# Fitting a nanobody to a bacterial integron gene cassette protein

How can one binder satisfy aromatic rings, exposed backbone and charges of both signs? This site on a bacterial integron gene cassette protein presents them all, largely on loops. Covering nonpolar surface is usually favorable, but polar groups that lose their water need new partners.

Target sequence: MLNKSGFVEVIYMAKHEFGIMMDAPQQGKRYDEYEPWKYACISVDDAYLESVVERLTSIDFYWHTLSVKGKGLAYCGVTLVPPCSLKAFIDVIADNSELSELKKLLEKALSNNKWVIHYGL

Starting nanobody: EVQLVESGGGLVQPGGSLTLSCAASGFTFSTYAMAWYRQAPGKKRELVAGISTRGTAFYADSVKGRFTISRDNAKNSVYLQMNSLRAEDTAVYYCAADRYGALRPPDAIDYWGQGTLVTVSS

Co-folded model of the target and the binder:
């Protein structure tokens, strides 16, 4: 598709996806496939997460499977956020207005004792 | 068994360009996120650029607009095109691979290359 300058400028805005898992992750299953539609994910601009990612490294998550614990987000992978880590995650982002939609999603997951899945870049 | 072999480092004048290459073997390259890190004398190893299995690239602020990371899954290779080089870009550059895509703290990295020296000096 061409614009008035004769070139299509496809601006790829790097985004993370976060969704609430209706069922807890299954032991032994790998969560490798990119399926944000399955969890009704919201998109979060990488620029907004980049500012907080270091503070998330104090929080325990799982990367791709329940057998791999990871500190912080799998930035270019899949993160499984257990309910017990949601409060800490919420606290890290609480004062960041650009992450208010994510905060609401995490709060909903916390109140319903649900896991959150994250798809990185 | 796993190898990441960097090449393309060397001496270049400020404002110049270099292309770094990293050839990977011993793992299923297409399923790993890849990154370039660098370490200058007396400094911590720092992320320069990363690229996901889906080809999404991200960069340290200090190199945005000057460096481009790319991957070629058919050749099991990742590249770093470095333009408009500056003295502060002088460092050993390391190829990095991670099966979980963490990439950001260096202690999350599964595999490191041996490094290739880039010197930017007049």
């Amino acid at each position: 598709m061409l614009n008035k300058s004769g070139f299509v400028e496809v601006i790829y805005m790097a985004k993370h996806e976060f969704g609430i898992m209706m069922d807890a992750p299954q032991q032994g299953k790998r969560y490798d496939e990119y399926e944000p539609w399955k969890y009704a994910c919201i998109s979060v601009d990488d620029a907004y997460l980049e500012s907080v990612v270091e503070r998330l490294t104090s929080i325990d998550f799982y990367w791709h499977t329940l057998s791999v614990k990871g500190k912080g987000l799998a930035y270019c992978g899949v993160t499984l956020v257990p309910p017990c880590s949601l409060k800490a995650f919420i606290d890290v982002i609480a004062d960041n207005s650009e992450l208010s939609e994510l905060k609401k999603l995490l709060e909903k997951a916390l109140s319903n004792n649900k896991w959150v899945i994250h798809y990185g870049l | 068994e796993v190898q990441l072999v960097e090449s393309g480092g060397g001496l270049v004048q400020p404002g110049g360009s270099l292309t770094l290459s990293c050839a990977a073997s011993g793992f299923t390259f297409s399923t790993y996120a890849m990154a370039w890190y660098r370490q200058a004398p007396g400094k911590k190893r720092e992320l320069v650029a990363g690229i996901s299995t889906r080809g999404t690239a991200f960069y340290a602020d200090s190199v945005k607009g000057r460096f481009t990371i790319s991957r070629d899954n058919a050749k099991n290779s990742v590249y770093l095109q470095m333009n408009s080089l500056r003295a502060e870009d002088t460092a050993v550059y390391y190829c990095a691979a991670d099966r979980y895509g963490a990439l950001r703290p260096p202690d999350a990295i599964d595999y490191w290359g041996q490094g290739t020296l880039v010197t930017v000096s007049s």

All structures and outcomes here come from computation, so they are plausible predictions that no measurement has confirmed. Numbering is sequential along each chain and follows no antibody scheme.

The nanobody meets the target mainly through two loops, CDR2 and CDR3. Each step makes one or two swaps in the incumbent, the best nanobody so far.

## 1. R54L

Problem: What happens when R54L puts leucine in place of a CDR2 arginine?

Solution: The modelled interface deteriorates, and the starting design stays. R54 lies against target Y34 and hydrogen-bonds to the backbone of target G120. Leucine, shorter and without a side-chain donor, keeps neither contact.

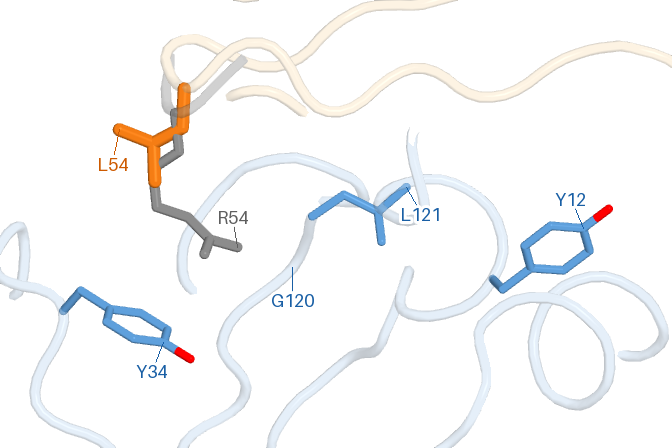
R54L, with the old side chain gray, the new one orange, and target Y34, G120 and L121 blue. Dashes in these pictures mark polar contacts in a single prediction; the text follows the consensus of the predictions, so the two can differ.

## 2. R54V

Problem: How does the smaller, branched valine of R54V fare?

Solution: It gives a poorer predicted binder and is dropped. Valine finds no lasting partner, probably because it cannot span the distance to target Y34 and G120 as arginine does.

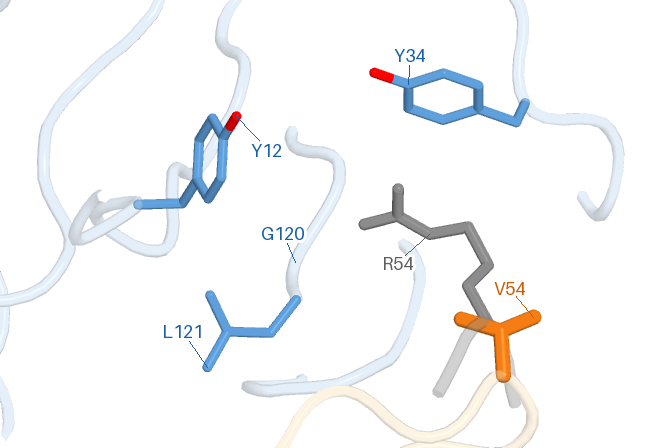
R54V beside target Y34, G120 and L121.

## 3. R104G

Problem: What follows when R104G removes a CDR3 side chain?

Solution: The swap is predicted to destabilize the complex, so R104 stays. Arginine forms a salt bridge with E50, on a target helix, and rests against target Y75. Glycine supplies neither the charge nor the surface.

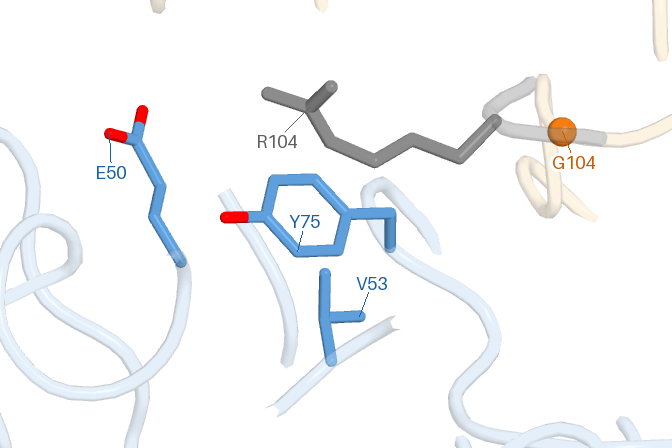
R104G with target E50, V53 and Y75.

## 4. F58I and G101T

Problem: How do F58I in CDR2 and G101T in CDR3 act together?

Solution: The result is expected to be a much weaker binder and is discarded. F58 covers target Y75, C76 and L121, while G101 hydrogen-bonds, backbone to backbone, with target Y75 and C76. The variant cannot be placed reliably. Lost aromatic packing, crowding by threonine, or both could be responsible.

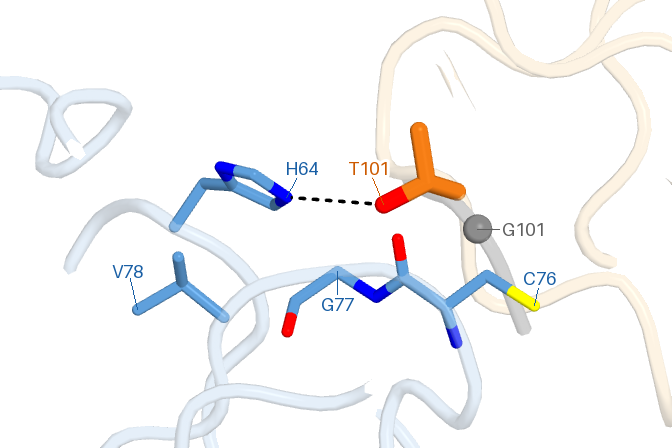
G101T among target H64, C76, G77 and V78.

## 5. A102Y

Problem: What does a large ring in CDR3, introduced by A102Y, do?

Solution: The modelled interface deteriorates, and alanine remains. A102 touches only target W63. Tyrosine keeps that contact, adds target L73 and A74, and hydrogen-bonds to the backbone of target K71. These richer contacts do not explain the outcome.

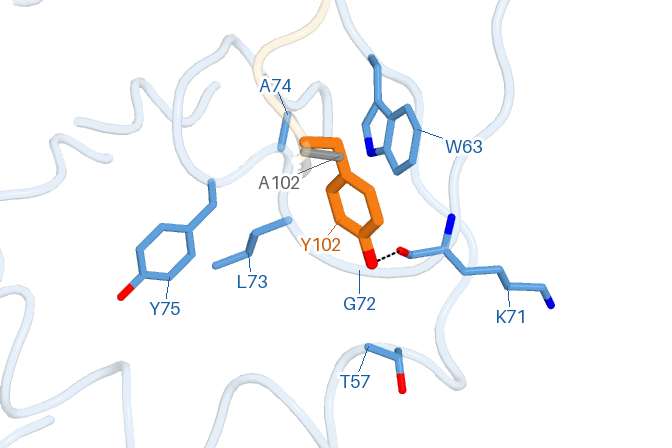
A102Y with target W63, K71, L73 and A74.

## 6. R54Y and A102F

Problem: What if both loops receive an aromatic residue, through R54Y and A102F?

Solution: The pair is predicted to destabilize the complex severely and is rejected. The incumbent meets target Y34 and G120 through R54, and target W63 through A102. With both rings installed, no dependable binding arrangement emerges, and neither swap can be blamed alone.

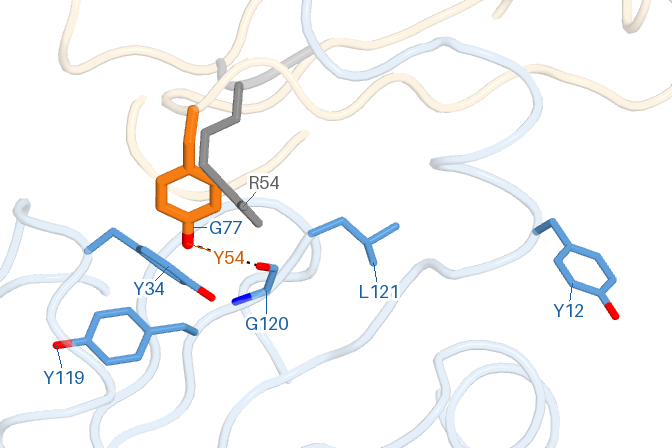
R54Y near target Y34, G120 and L121.

## 7. Y100N

Problem: How does Y100N, trading a CDR3 ring for a small amide, affect the complex?

Solution: The modelled interface improves greatly, making this the new incumbent. Y100 lies against target W63, H64 and V68. Asparagine gives up V68, keeps the other two and the backbone hydrogen bond to H64, and adds a hydrogen bond to target R30.

The neighboring binder residue, R99, now also touches R30 and bonds to it through the backbone. The compact amide probably lets both residues engage this target arginine.

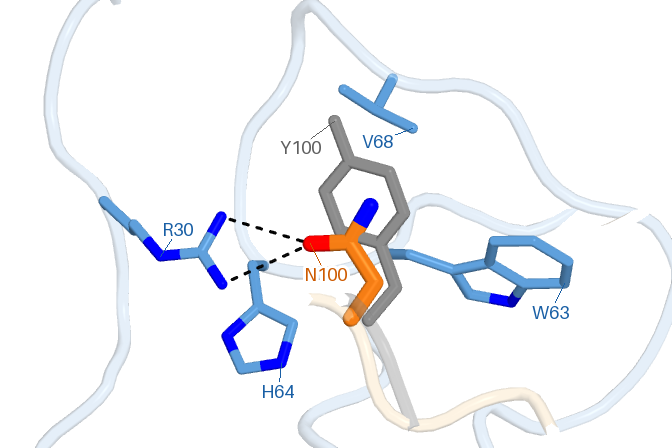
Y100N with target R30, W63, H64 and V68.

## 8. S52R

Problem: What comes of S52R, which places a long cation in CDR2?

Solution: It yields a far poorer predicted binder, so serine stays. S52 sits against target C76 and hydrogen-bonds to the backbone of target L121. The variant has no trustworthy placement, perhaps because arginine overfills a space suited to a hydroxyl.

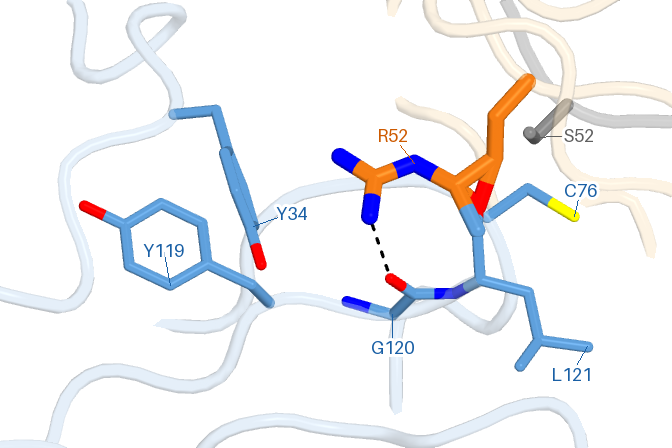
S52R among target Y34, C76, G120 and L121.

## 9. R99E and G101A

Problem: In CDR3, R99E reverses a charge and G101A adds a methyl group. What is their joint effect?

Solution: The modelled interface deteriorates sharply, and neither is kept. Although R99 sits near the like charge of target R30, it bonds to that residue and forms a salt bridge with target D32. Glutamate only grazes R30 and loses the bridge.

A101 retains the backbone bonds to target Y75 and C76, adds one to G77, and presses against C76. The contacts cast suspicion on R99E, but the pair cannot settle it.

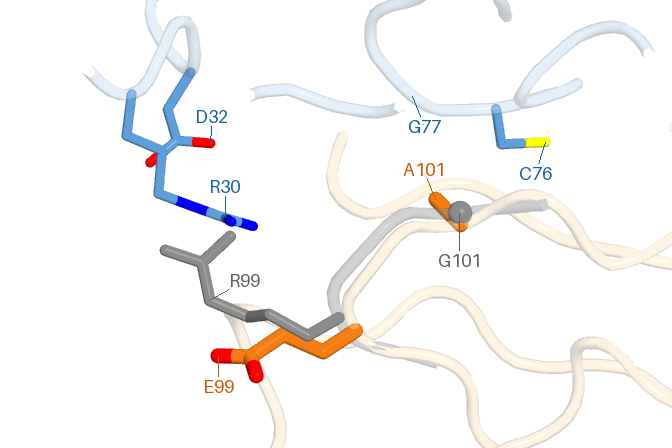
G101A and R99E with target R30, D32, C76 and G77.

## 10. R54E

Problem: How does a charge reversal in CDR2, R54E, turn out?

Solution: A weaker binder is expected, so the incumbent stands. Glutamate loses arginine's hold on target Y34 and G120. Binder S52 gains contact with target L121, but R99 lets go of target R30 and R104 loses its bridge to target E50, suggesting that the disturbance reaches CDR3.

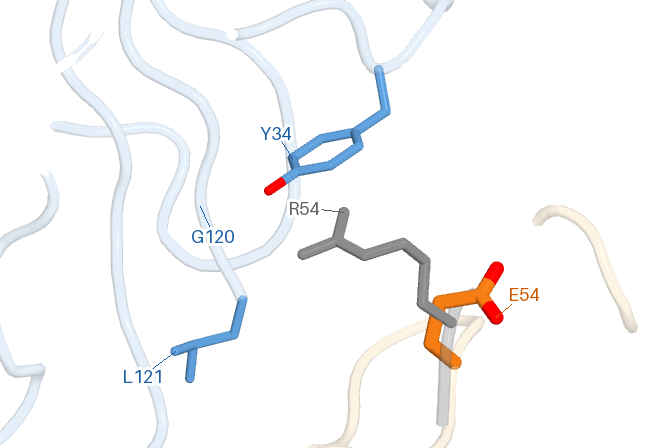
R54E beside target Y34, G120 and L121.

## 11. N100V

Problem: What if N100V replaces the CDR3 amide with a nonpolar group of similar size?

Solution: The swap is predicted to destabilize the complex greatly and is dropped. Valine keeps its contacts with target H64 but loses target W63 and the hydrogen bond to target R30. Binder R99 also disengages from R30, and R104 from target Y75. Matching asparagine's size appears insufficient.

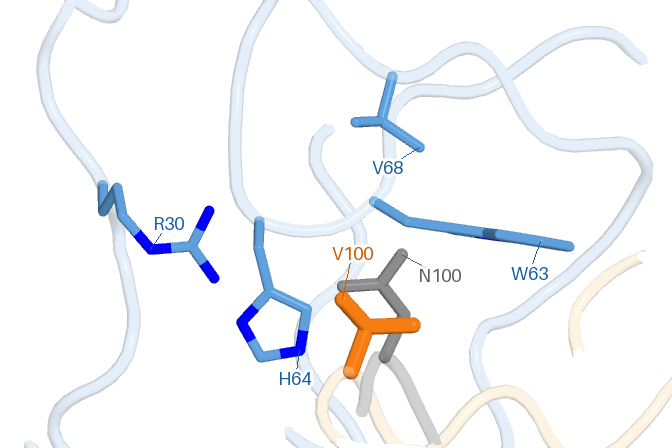
N100V with target R30, W63, H64 and V68.

## 12. G101I

Problem: What is the effect of G101I, a bulky hydrophobic swap in CDR3?

Solution: The variant is a far poorer predicted binder, and glycine stays. G101 pairs with the backbone of target Y75 and C76, whereas the isoleucine design finds no convincing fit. A branched side chain plausibly obstructs that close approach, as threonine may in step 4.

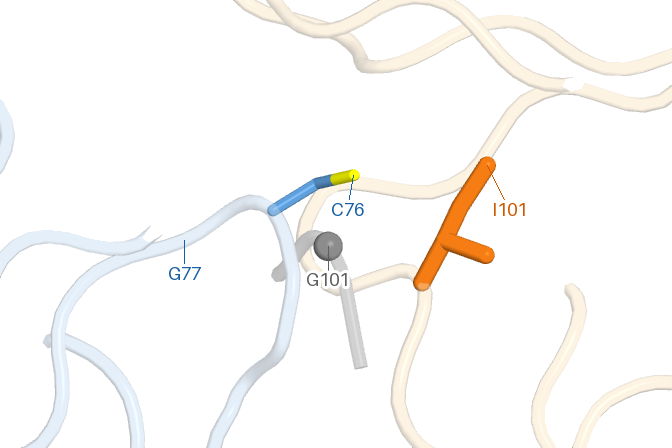
G101I next to target C76 and G77.

## 13. R104K

Problem: How does CDR3 respond when R104K exchanges one cation for another?

Solution: Predicted binding is essentially unchanged, and the incumbent keeps arginine. Lysine preserves the salt bridge with target E50 and the contact with target Y75. Together with step 3, this suggests that either long, positive side chain serves.

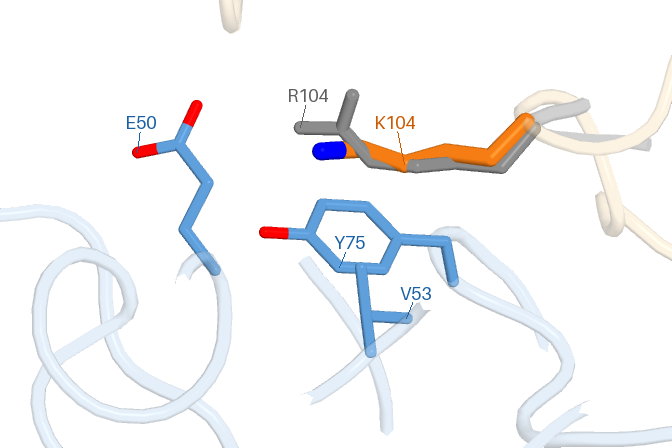
R104K with target E50, V53 and Y75.

## 14. N100A

Problem: What happens when N100A trims this CDR3 side chain to a methyl?

Solution: A much weaker binder is expected, so N100 remains. Alanine still touches target W63 and keeps the backbone bond to target H64, but binder positions 99 and 100 both lose their hydrogen bonds to target R30. A new bond from R54 to the backbone of target L121 does not compensate. Tyrosine, valine and alanine all miss R30, which points to the amide's bond as asparagine's advantage.

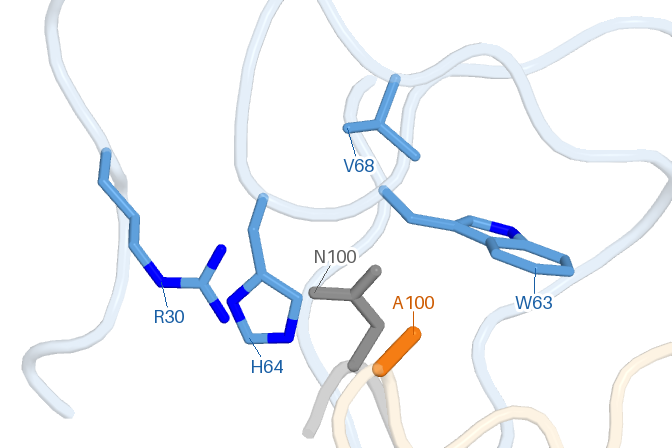
N100A among target R30, W63, H64 and V68.

## 15. T56M and D107S

Problem: What results from combining T56M in CDR2 with D107S in CDR3?

Solution: The pair is predicted to stabilize the complex, and both swaps enter the incumbent. T56 touches target L121, while the longer, flexible methionine reaches target A14 as well. Binder S52 also gains packing against L121, although R104 loses target E50 and Y75.

Neither aspartate nor serine at binder position 107 holds a persistent contact. Added nonpolar packing is a plausible cause, but removing a negative charge could matter too.

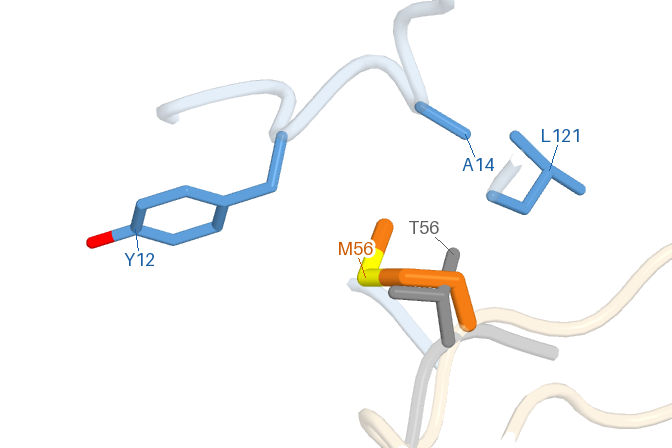
T56M with target Y12, A14 and L121.

## 16. A102G and L103F

Problem: A102G shrinks one CDR3 residue while L103F enlarges the next. How does the trade fare?

Solution: The modelled interface deteriorates, and both are discarded. Alanine rests on target W63, whereas glycine only brushes it and nearby residues. Phenylalanine meets target C76, as leucine already does. The lost methyl, a looser loop or the larger ring could each contribute.

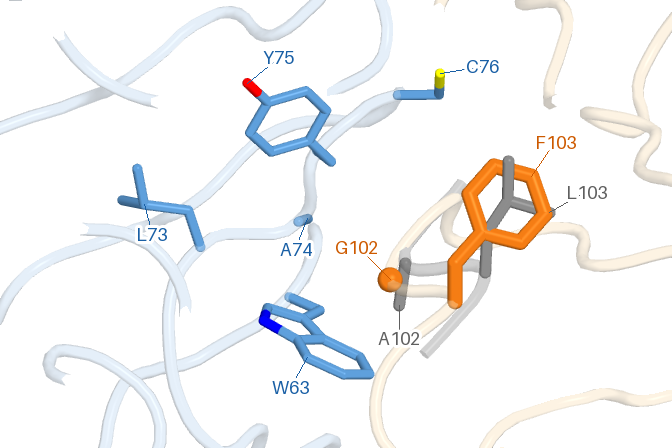
A102G and L103F with target W63, L73, A74, Y75 and C76.

## 17. R54Y

Problem: What does the CDR2 swap R54Y do on its own?

Solution: It makes a poorer predicted binder, so arginine is retained. Tyrosine touches target K4 instead of Y34 and G120. Leucine, valine and glutamate lose those same partners, suggesting that arginine's reach and flat, hydrogen-donating tip suit this spot.

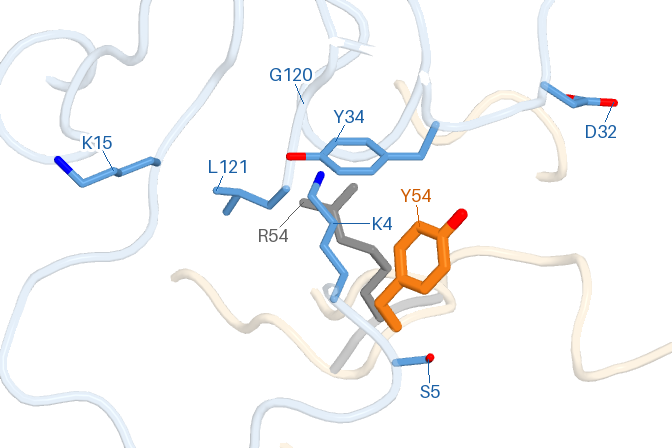
R54Y near target K4, Y34, G120 and L121.

## 18. P105V

Problem: What follows when P105V replaces a CDR3 proline with valine?

Solution: The design is expected to be a stronger binder and becomes the incumbent. Proline has no stable target partner, while valine reaches target W63. Binder R104 regains its bridge to target E50 and lies against target V53 and Y75, though N100 loses its backbone bond to target H64. Releasing proline's backbone constraint may let the loop settle more favorably.

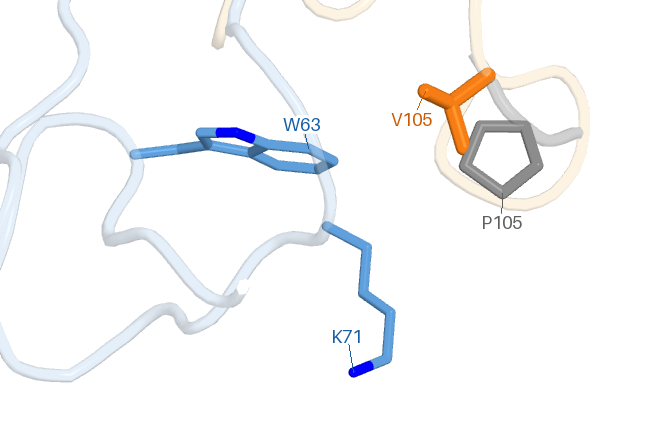
P105V beside target W63 and K71.

## What this target wants

The best design overall carries T56M, Y100N, P105V and D107S, and is a far better predicted binder than the start. Its interface is modelled with confidence.

Final nanobody: EVQLVESGGGLVQPGGSLTLSCAASGFTFSTYAMAWYRQAPGKKRELVAGISTRGMAFYADSVKGRFTISRDNAKNSVYLQMNSLRAEDTAVYYCAADRNGALRVPSAIDYWGQGTLVTVSS

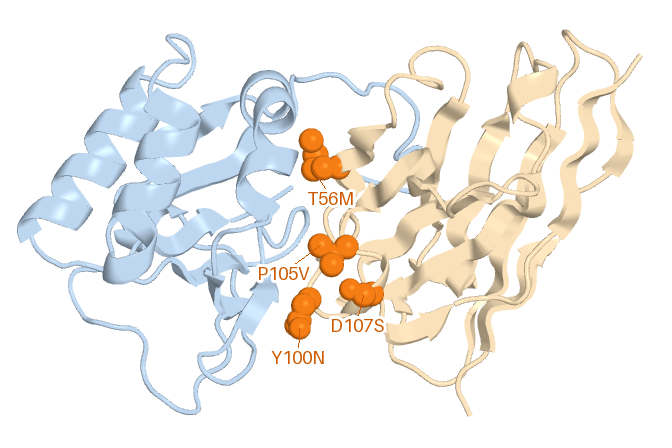
The whole final complex, with the target pale blue, the binder pale orange, and side chains that differ from the start as orange spheres.

In CDR3, the predictions most clearly favor asparagine at 100, hydrogen-bonded to target R30, alongside R99, which bridges to target D32. They favor glycine at 101 for backbone pairing with target Y75 and C76, with L103 also against C76. Small nonpolar residues, A102, V105 and A108, gather around target W63. Position 104 suits a long cation facing target E50, which also pairs with the binder's framework K64 in the final model.

In CDR2, the favored design has a small serine at 52 and arginine at 54, which still lies against target Y34 although its bond to G120 is absent from the final model. Nonpolar M56 and F58 cover target L121, with the caveat that neither position is varied alone.

The predictions argue against bulk at binder positions 52 and 101, aromatic rings at 102, replacing R54 or N100, and stripping the side chain from 104. They favor side chains matched in size and polarity to their partners, since extra contacts alone do not ensure a better modelled interface.